# An antibody Fv against a YHS domain-containing protein

## The starting interface

The starting design was an antibody Fv that sat across a largely helical surface of its target, a YHS domain-containing protein from Pseudomonadota. All structures and binding effects described here were predicted, and none was measured.

Target sequence: MTGHFSLMTIILLFTSSALATEPLVYTGLRSNTALGGYDSVSYFESGQPAKGSAGHATEYNGATWRFANPENLARFKNDPQRYAPSYGGYCAWAVSQGYLAKGDPQHWAIRNERLYLNVNKSVHDQWLADPEGFILKANANWPRVLE

Starting design: VH: EVQLVQSGAEVKKPGASVKVSCKASGYTFTSDNIYWVRQAPGQGLEWIGEIIPLFDKPNFNEKFKSRATLTVDTSTSTAYLELSSLRSEDTAVYYCARNALLRYWGQGTLVTVSS VL: DIQMTQSPSSLSASVGDRVTITCKASQNIKKLLAWFQQKPGKAPKGLIYSASKLHSGVPSRFSGSGSGTDFTLTISSLQPEDFATYYCQQYLPPPYTFGQGTKVEIK

The two are predicted to dock like this:
Amino acid sequence: MTGHFSLMTIILLFTSSALATEPLVYTGLRSNTALGGYDSVSYFESGQPAKGSAGHATEYNGATWRFANPENLARFKNDPQRYAPSYGGYCAWAVSQGYLAKGDPQHWAIRNERLYLNVNKSVHDQWLADPEGFILKANANWPRVLE
Amino acid sequence: EVQLVQSGAEVKKPGASVKVSCKASGYTFTSDNIYWVRQAPGQGLEWIGEIIPLFDKPNFNEKFKSRATLTVDTSTSTAYLELSSLRSEDTAVYYCARNALLRYWGQGTLVTVSS
Amino acid sequence: DIQMTQSPSSLSASVGDRVTITCKASQNIKKLLAWFQQKPGKAPKGLIYSASKLHSGVPSRFSGSGSGTDFTLTISSLQPEDFATYYCQQYLPPPYTFGQGTKVEIK
């Protein structure tokens, strides 16, 4: 006695979006390391960029964050929203204009207790002409600019 | 000192195209974007779009997007607006301005569209 | 698009008068509002950005205030060179839109 179970074939139509979403954190094309491996806490605690190490690292928002020492690693882990750069570490001026560009760890500012990066010196100097205005524009574009 | 110097007045027929130039000096051309604004006779100001020379990336007022082209030549520090399929209502003074707080404006270029 | 509505469309004033021009945005634009002065046959001249910050070289008799949707340009003591048309512009989201202008005329 042969029992046959009729399997109802469910045709699943997958519609793929042609839209790509950019990463929430800028890491470059061939890296998962945020901020070029620089310590984001060092901007606040010592007032300058410092290179982080793989020995003092954590995961946050899909990226690897590195720190110069275990104390800064602990600070970041306790309050990552405070210490992570605004706009995922993308160029703040570019986000204010509705575009994405890399943020350079060497072109930075702290305003209202937040870290901002720009792509190069010329763009950074332009951003410094009215940081509060550019921040307001960037906030209106973020995170939609990633889409 | 910052200067934006535009090309001279143009007279065009309906359906033609016009290309207005804006030569910048006195600052790093790639450090800021260029605004384009027009003003019809006796009317107010209308934003056409902007271009970021560093990325060669335009952003348009949707009203003009199908007919406007914004380009830059960084070797000459010059921005260009091209407007195609001209109509009589495109008669206006066309201005370029440096987007940085809109402090610096070109002298304007009158484009007249008449049959 | 964000509509910018200026009031009044025109006004007549005497030298020394205090002049107030208002600008209303159809949506919240934070402080991203600029004011411009334009004289006949000339390009616009930027006066104020970020609602209240004066460009360098702009006389201190000009002031701006407001945030959100309601903004004001004030000329505390009108001078002969201030007879012009004034425009506001929002620059928070594109398209960046201008008010229709306010013509300030000599009385």

HC and LC mark the binder's heavy and light chains. Numbering is sequential along each chain and follows no antibody scheme.

HC Ile52 and Phe55 covered a mostly hydrophobic patch around target Trp93 and Tyr99, while HC Asn33 and Arg98 hydrogen-bonded to target Gln97 and Gln126, respectively. The LC met a more charged stretch. LC Lys53 formed salt bridges with target Asp130 and Glu132, LC Leu32 lay against target Gly133, Leu136 and Lys137, and LC Tyr91 and Tyr96 hydrogen-bonded to that lysine.

Each subsequent design made one swap in the parent sequence, meaning the best sequence up to that point.

## CDR-L1 and the target helix around Leu136

LC K31I was predicted to stabilize the complex. The lysine had only grazed target Leu136, whereas isoleucine rested against both Leu136 and Glu132. A branched hydrocarbon probably suited the target leucine better than a flexible, charged side chain did. Although a backbone hydrogen bond between HC Pro58 and target Tyr99 disappeared, the swap entered the parent sequence.

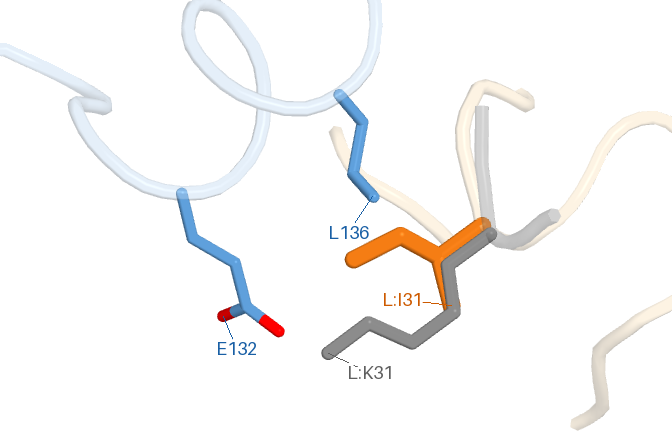
LC K31I beside target Glu132 and Leu136, with the old side chain in gray, the new one in orange and target residues in blue. Only one of the repeated predictions is pictured each time, with dashes for its possible hydrogen bonds; only those that persist from model to model count as bonds in the text.

The design with LC L32E was far inferior by the score and was dropped. In the parent sequence, the leucine contacted target Gly133 and Lys137; with glutamate, the binder could not be placed reliably. Burying a carboxylate against the helix may have cost more than the nearby lysine could repay.

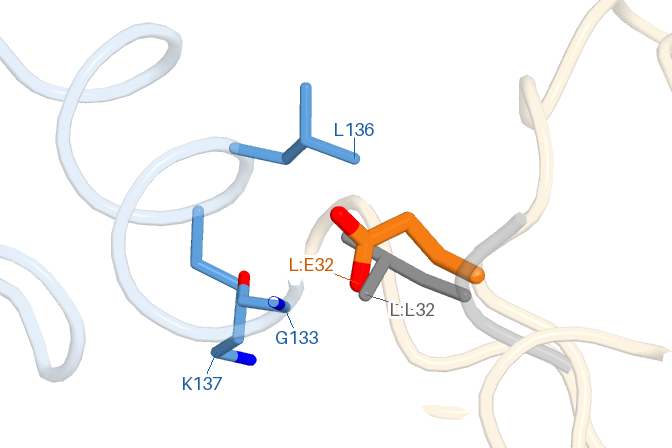
LC L32E overlaid on the earlier design's pose, with target Gly133, Leu136 and Lys137.

## The HC loops, from target Trp93 to Gln126

HC T28N left the modelled interaction essentially unchanged. Both side chains touched target Ser122 and hydrogen-bonded to it, suggesting that either small polar residue could do the job. The parent sequence kept threonine.

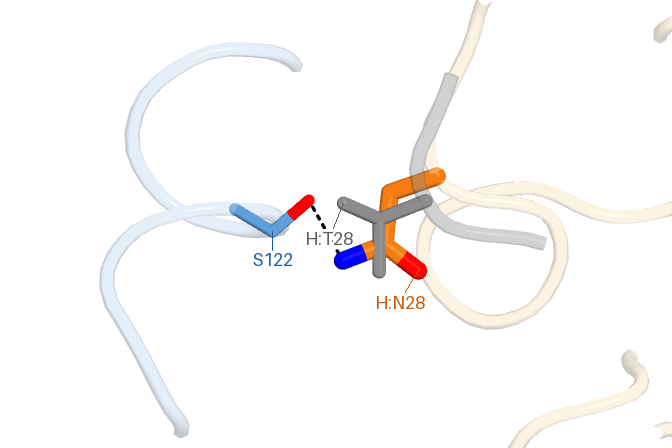
HC T28N next to target Ser122.

For HC S31R, the predicted effect was strongly negative. Serine had nestled against target Ser122 and Val123, and the arginine design gave no dependable binding geometry. A long, charged side chain may have been hard to accommodate so close to the helix, and serine stayed.

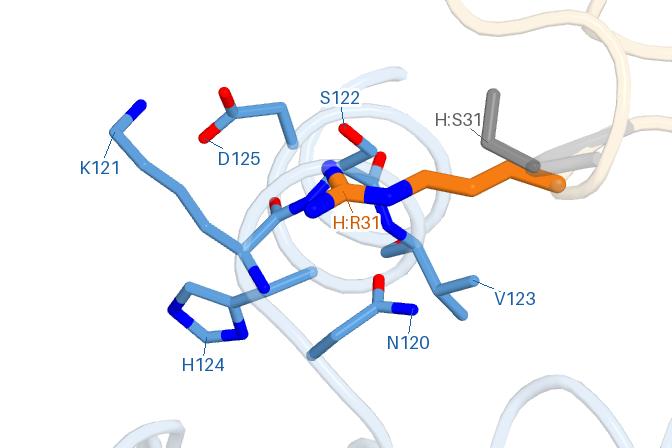
HC S31R superimposed on the earlier design's pose, alongside target residues Asn120 through Asp125.

HC L54S underperformed the parent sequence by a wide margin in silico and was discarded. The leucine had made only glancing contact with target Val119, and the serine design's placement was uncertain. So slight a contact did not explain the loss, though leucine may have helped support the hydrophobic tip of CDR-H2.

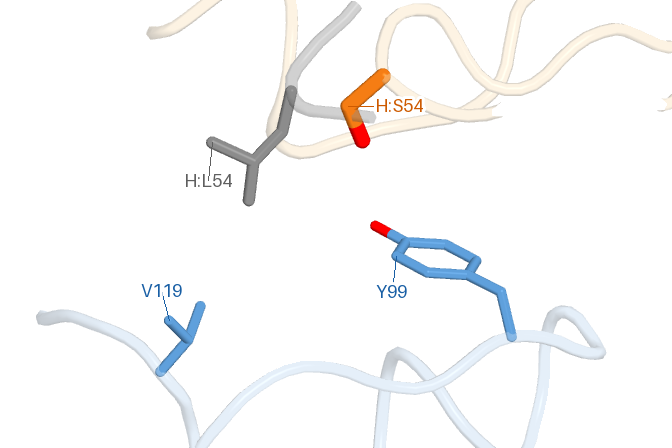
HC L54S with target Tyr99 and Val119.

With HC N99G, the modelled interaction got stronger, and the swap was carried forward. Asparagine had brushed target Gln97 and Gln126, while glycine made no consistent contact with the target. The benefit was therefore probably indirect: removing the side chain may have relieved crowding or let CDR-H3 adopt a more suitable backbone shape.

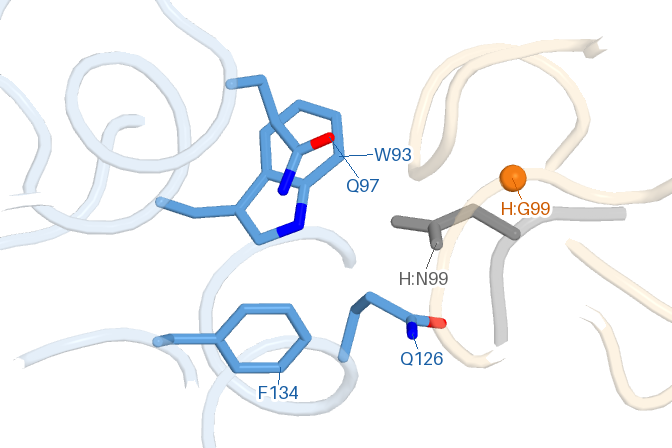
HC N99G among target Trp93, Gln97, Gln126 and Phe134.

HC S31D was predicted to destabilize the complex severely and was not kept. Aspartate leaned on target Val123, where serine had met Ser122. HC Thr28 also lost its packing against target Ser122, and HC Arg98 its hydrogen bond to target Gln126. Since both charges had now fared badly at HC position 31, the site appeared to prefer a small, neutral residue.

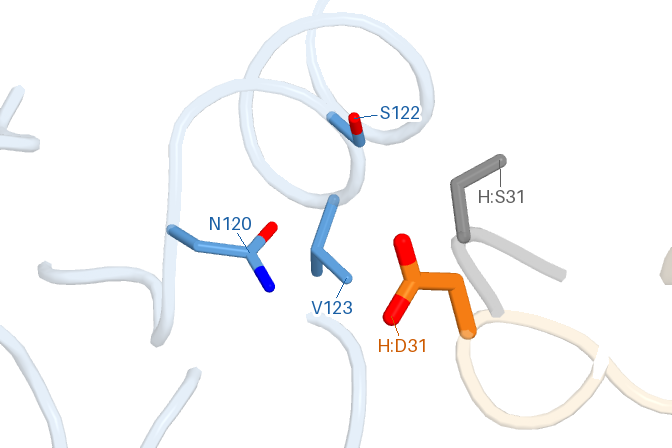
HC S31D near target Asn120, Ser122 and Val123.

## CDR-L3 and target Lys137

The LC L92A design was inferior to the parent sequence by the score. Leucine had lightly touched target Leu136, Lys137 and Ala140, whereas alanine made only a backbone hydrogen bond to Lys137. That bond apparently did not make up for the smaller hydrophobic surface, and leucine was retained.

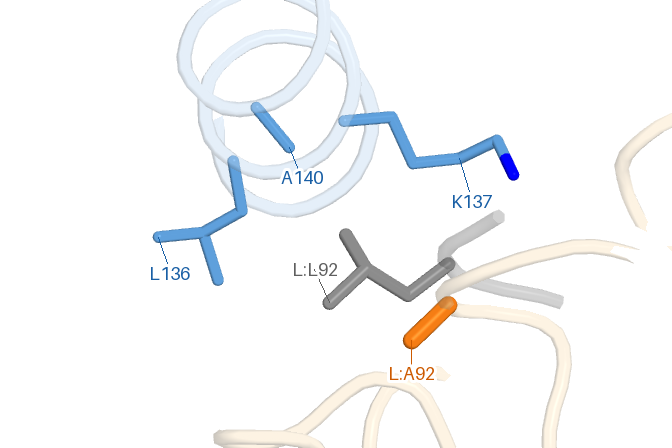
LC L92A facing target Leu136, Lys137 and Ala140.

LC L92V had a large negative predicted effect and was also set aside. Valine kept faint contact with target Lys137 and Ala140 but no longer reached Leu136. Size alone could not explain why it did worse than alanine. Its branching next to the backbone may have strained the loop while still lacking leucine's reach.

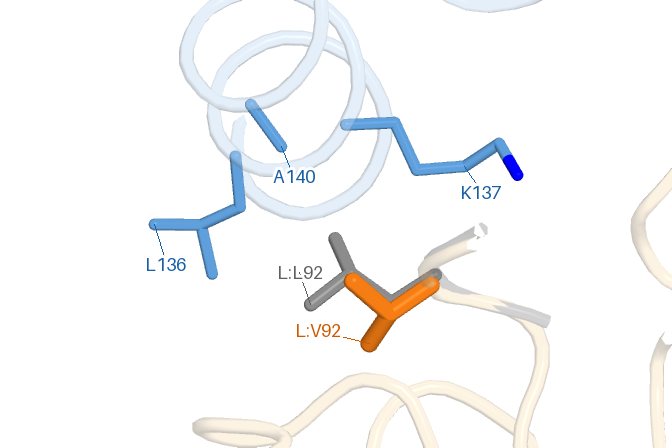
LC L92V facing target Leu136, Lys137 and Ala140.

## The center, around target Gln126 and Asp130

HC A100E made the modelled interaction much weaker, so alanine remained. It had sat against the ring of target Phe134, and no trustworthy arrangement emerged for the glutamate design. A larger, charged group was probably a poor match for that nonpolar spot.

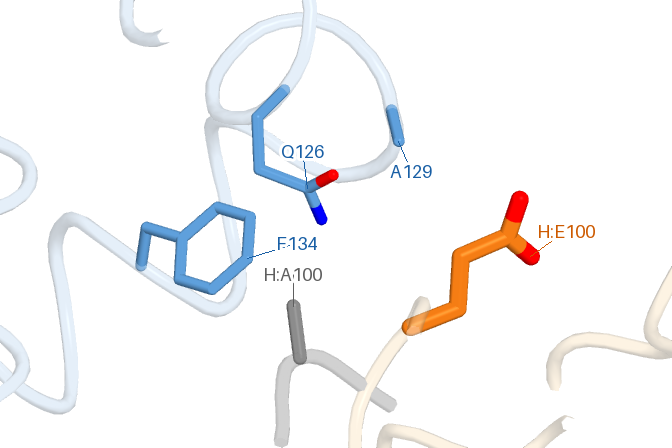
HC A100E laid over the earlier design's pose, with target Gln126, Ala129 and Phe134.

HC D32L performed about level with the parent sequence in silico and was not adopted. Aspartate had contacted target Gln126, while leucine reached target Trp93 and Val123 instead. The contact between HC Ser31 and target Ser122 was lost, as was the hydrogen bond from HC Arg98 to target Gln126. New hydrophobic packing may have roughly balanced those losses.

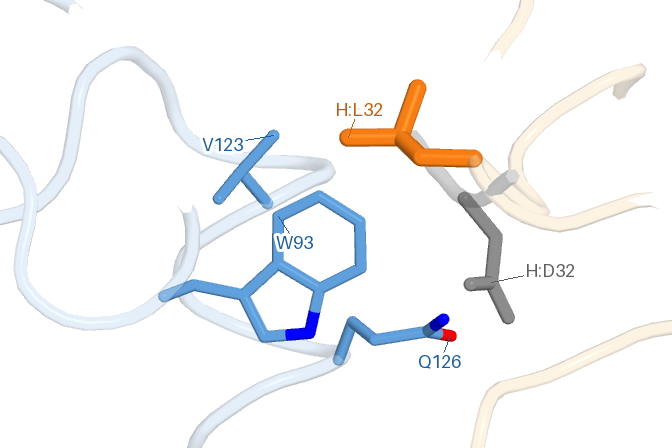
HC D32L with target Trp93, Val123 and Gln126.

HC R98F was predicted to destabilize the complex greatly and was rejected. Phenylalanine could not supply arginine's hydrogen bond to target Gln126, and the design's position on the target was unresolved. However, HC D32L had lost the same bond at no net cost, so arginine may have mattered more for shaping the base of CDR-H3.

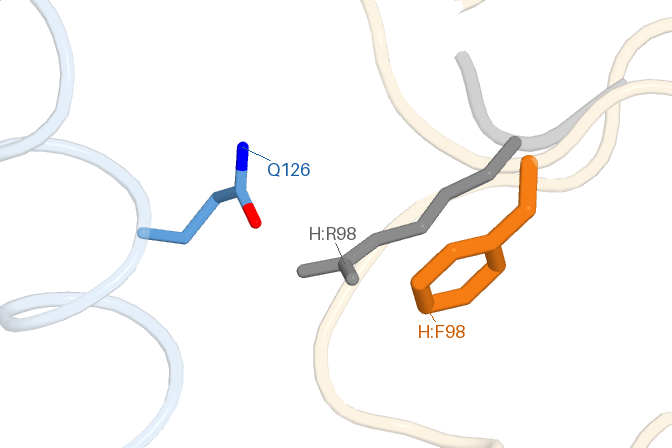
HC R98F overlaid on the earlier design's pose, beside target Gln126.

The design carrying LC S50Q heavily underperformed in silico and went no further. Serine had hydrogen-bonded to target Asp130, but the glutamine design yielded no reliable model of the complex. Glutamine can also donate hydrogen bonds, which pointed to its extra length as a possible problem.

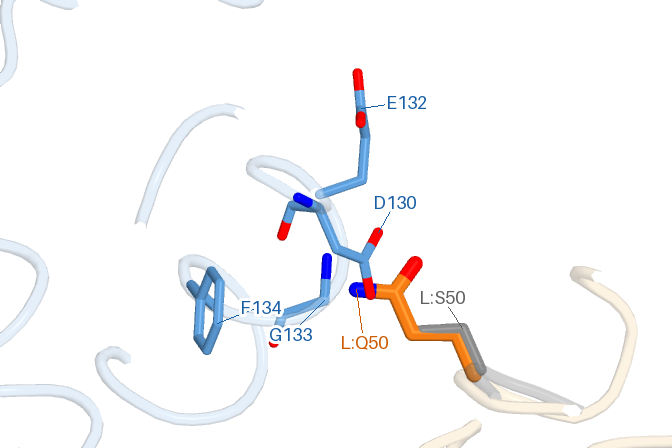
LC S50Q superimposed on the earlier design's pose, with target Asp130, Glu132, Gly133 and Phe134.

By the score, HC L101N was far inferior, leaving the parent sequence as it was. Leucine had rested against target Asp130, and the new contacts could not be assigned with confidence. Asparagine is broadly similar in shape but polar, so the position probably needed hydrophobic bulk despite its acidic neighbor.

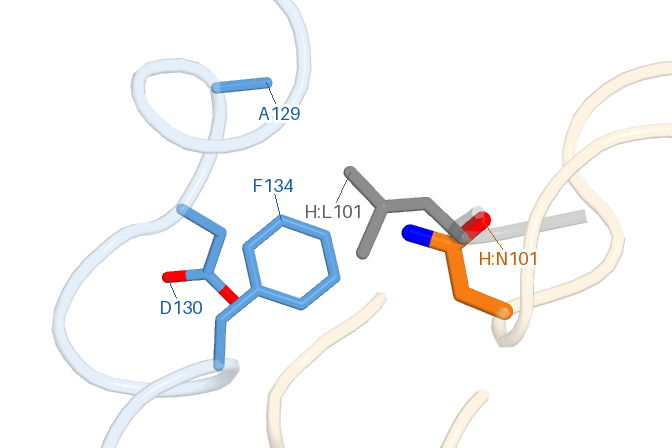
HC L101N laid over the earlier design's pose, with target Ala129, Asp130 and Phe134.

The predicted effect of HC D32Y was positive, and the swap was kept. Like aspartate, and unlike leucine, tyrosine lay against target Gln126. Around it, HC Ser31 gained a hydrogen bond to target Ser122 and a backbone hydrogen bond to target Gln126, and HC Asn33 gained contact with target Trp93. HC Arg98 again lost its bond to target Gln126. The broad aromatic ring may have seated CDR-H1 so that its neighbors engaged more fully.

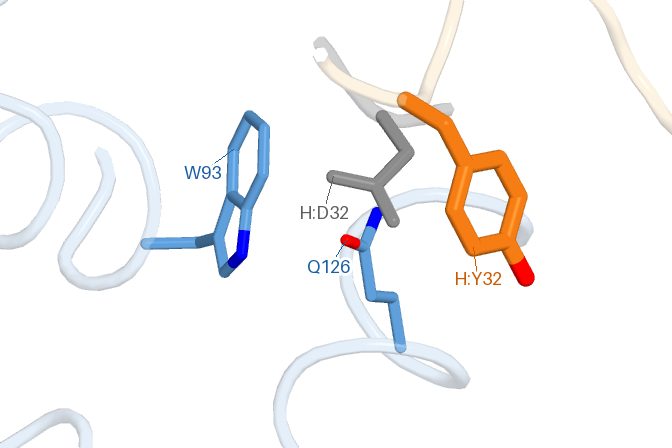
HC D32Y beside target Trp93 and Gln126.

## The interface as a whole

The best design overall was LC K31I + HC N99G + HC D32Y. It was far superior to the starting design by the score, and its interface was predicted with confidence.

Final design: VH: EVQLVQSGAEVKKPGASVKVSCKASGYTFTSYNIYWVRQAPGQGLEWIGEIIPLFDKPNFNEKFKSRATLTVDTSTSTAYLELSSLRSEDTAVYYCARGALLRYWGQGTLVTVSS VL: DIQMTQSPSSLSASVGDRVTITCKASQNIKILLAWFQQKPGKAPKGLIYSASKLHSGVPSRFSGSGSGTDFTLTISSLQPEDFATYYCQQYLPPPYTFGQGTKVEIK

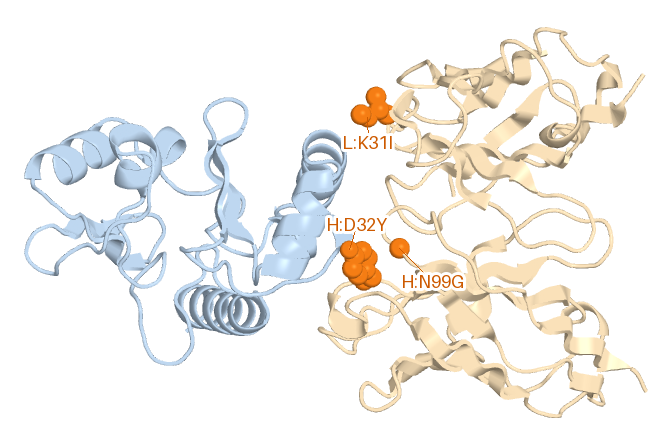
The final complex, with the target in pale blue, the binder in pale orange and the side chains that differ from the start as orange spheres.

On the HC side, the predictions favored a binder with hydrophobic Ile52 and Phe55 over target Trp93 and Tyr99, backed by hydrogen bonds from HC Asn33 to target Gln97 and HC Lys57 to target Tyr99. On the LC side, Lys53 paired with target Asp130 and Glu132, and LC Tyr91 and Tyr96 held target Lys137. These contacts were present in both the starting and final designs, but no swap tested them.

Among the tested positions, the predictions favored nonpolar side chains along the target helix from Glu132 to Ala140: LC Ile31, Leu32 and Leu92, with HC Ala100 and Leu101 against target Phe134. They favored small, neutral hydrogen-bonding residues at HC 31 and LC 50, tyrosine at HC 32 and glycine at HC 99, while HC 28 accepted threonine or asparagine. They argued against charge at HC 31, HC 100 or LC 32, a longer side chain at LC 50, and a polar one at HC 101. They also favored keeping HC Leu54, HC Arg98 and LC Leu92, whose replacement cost more than their modest target contacts suggested.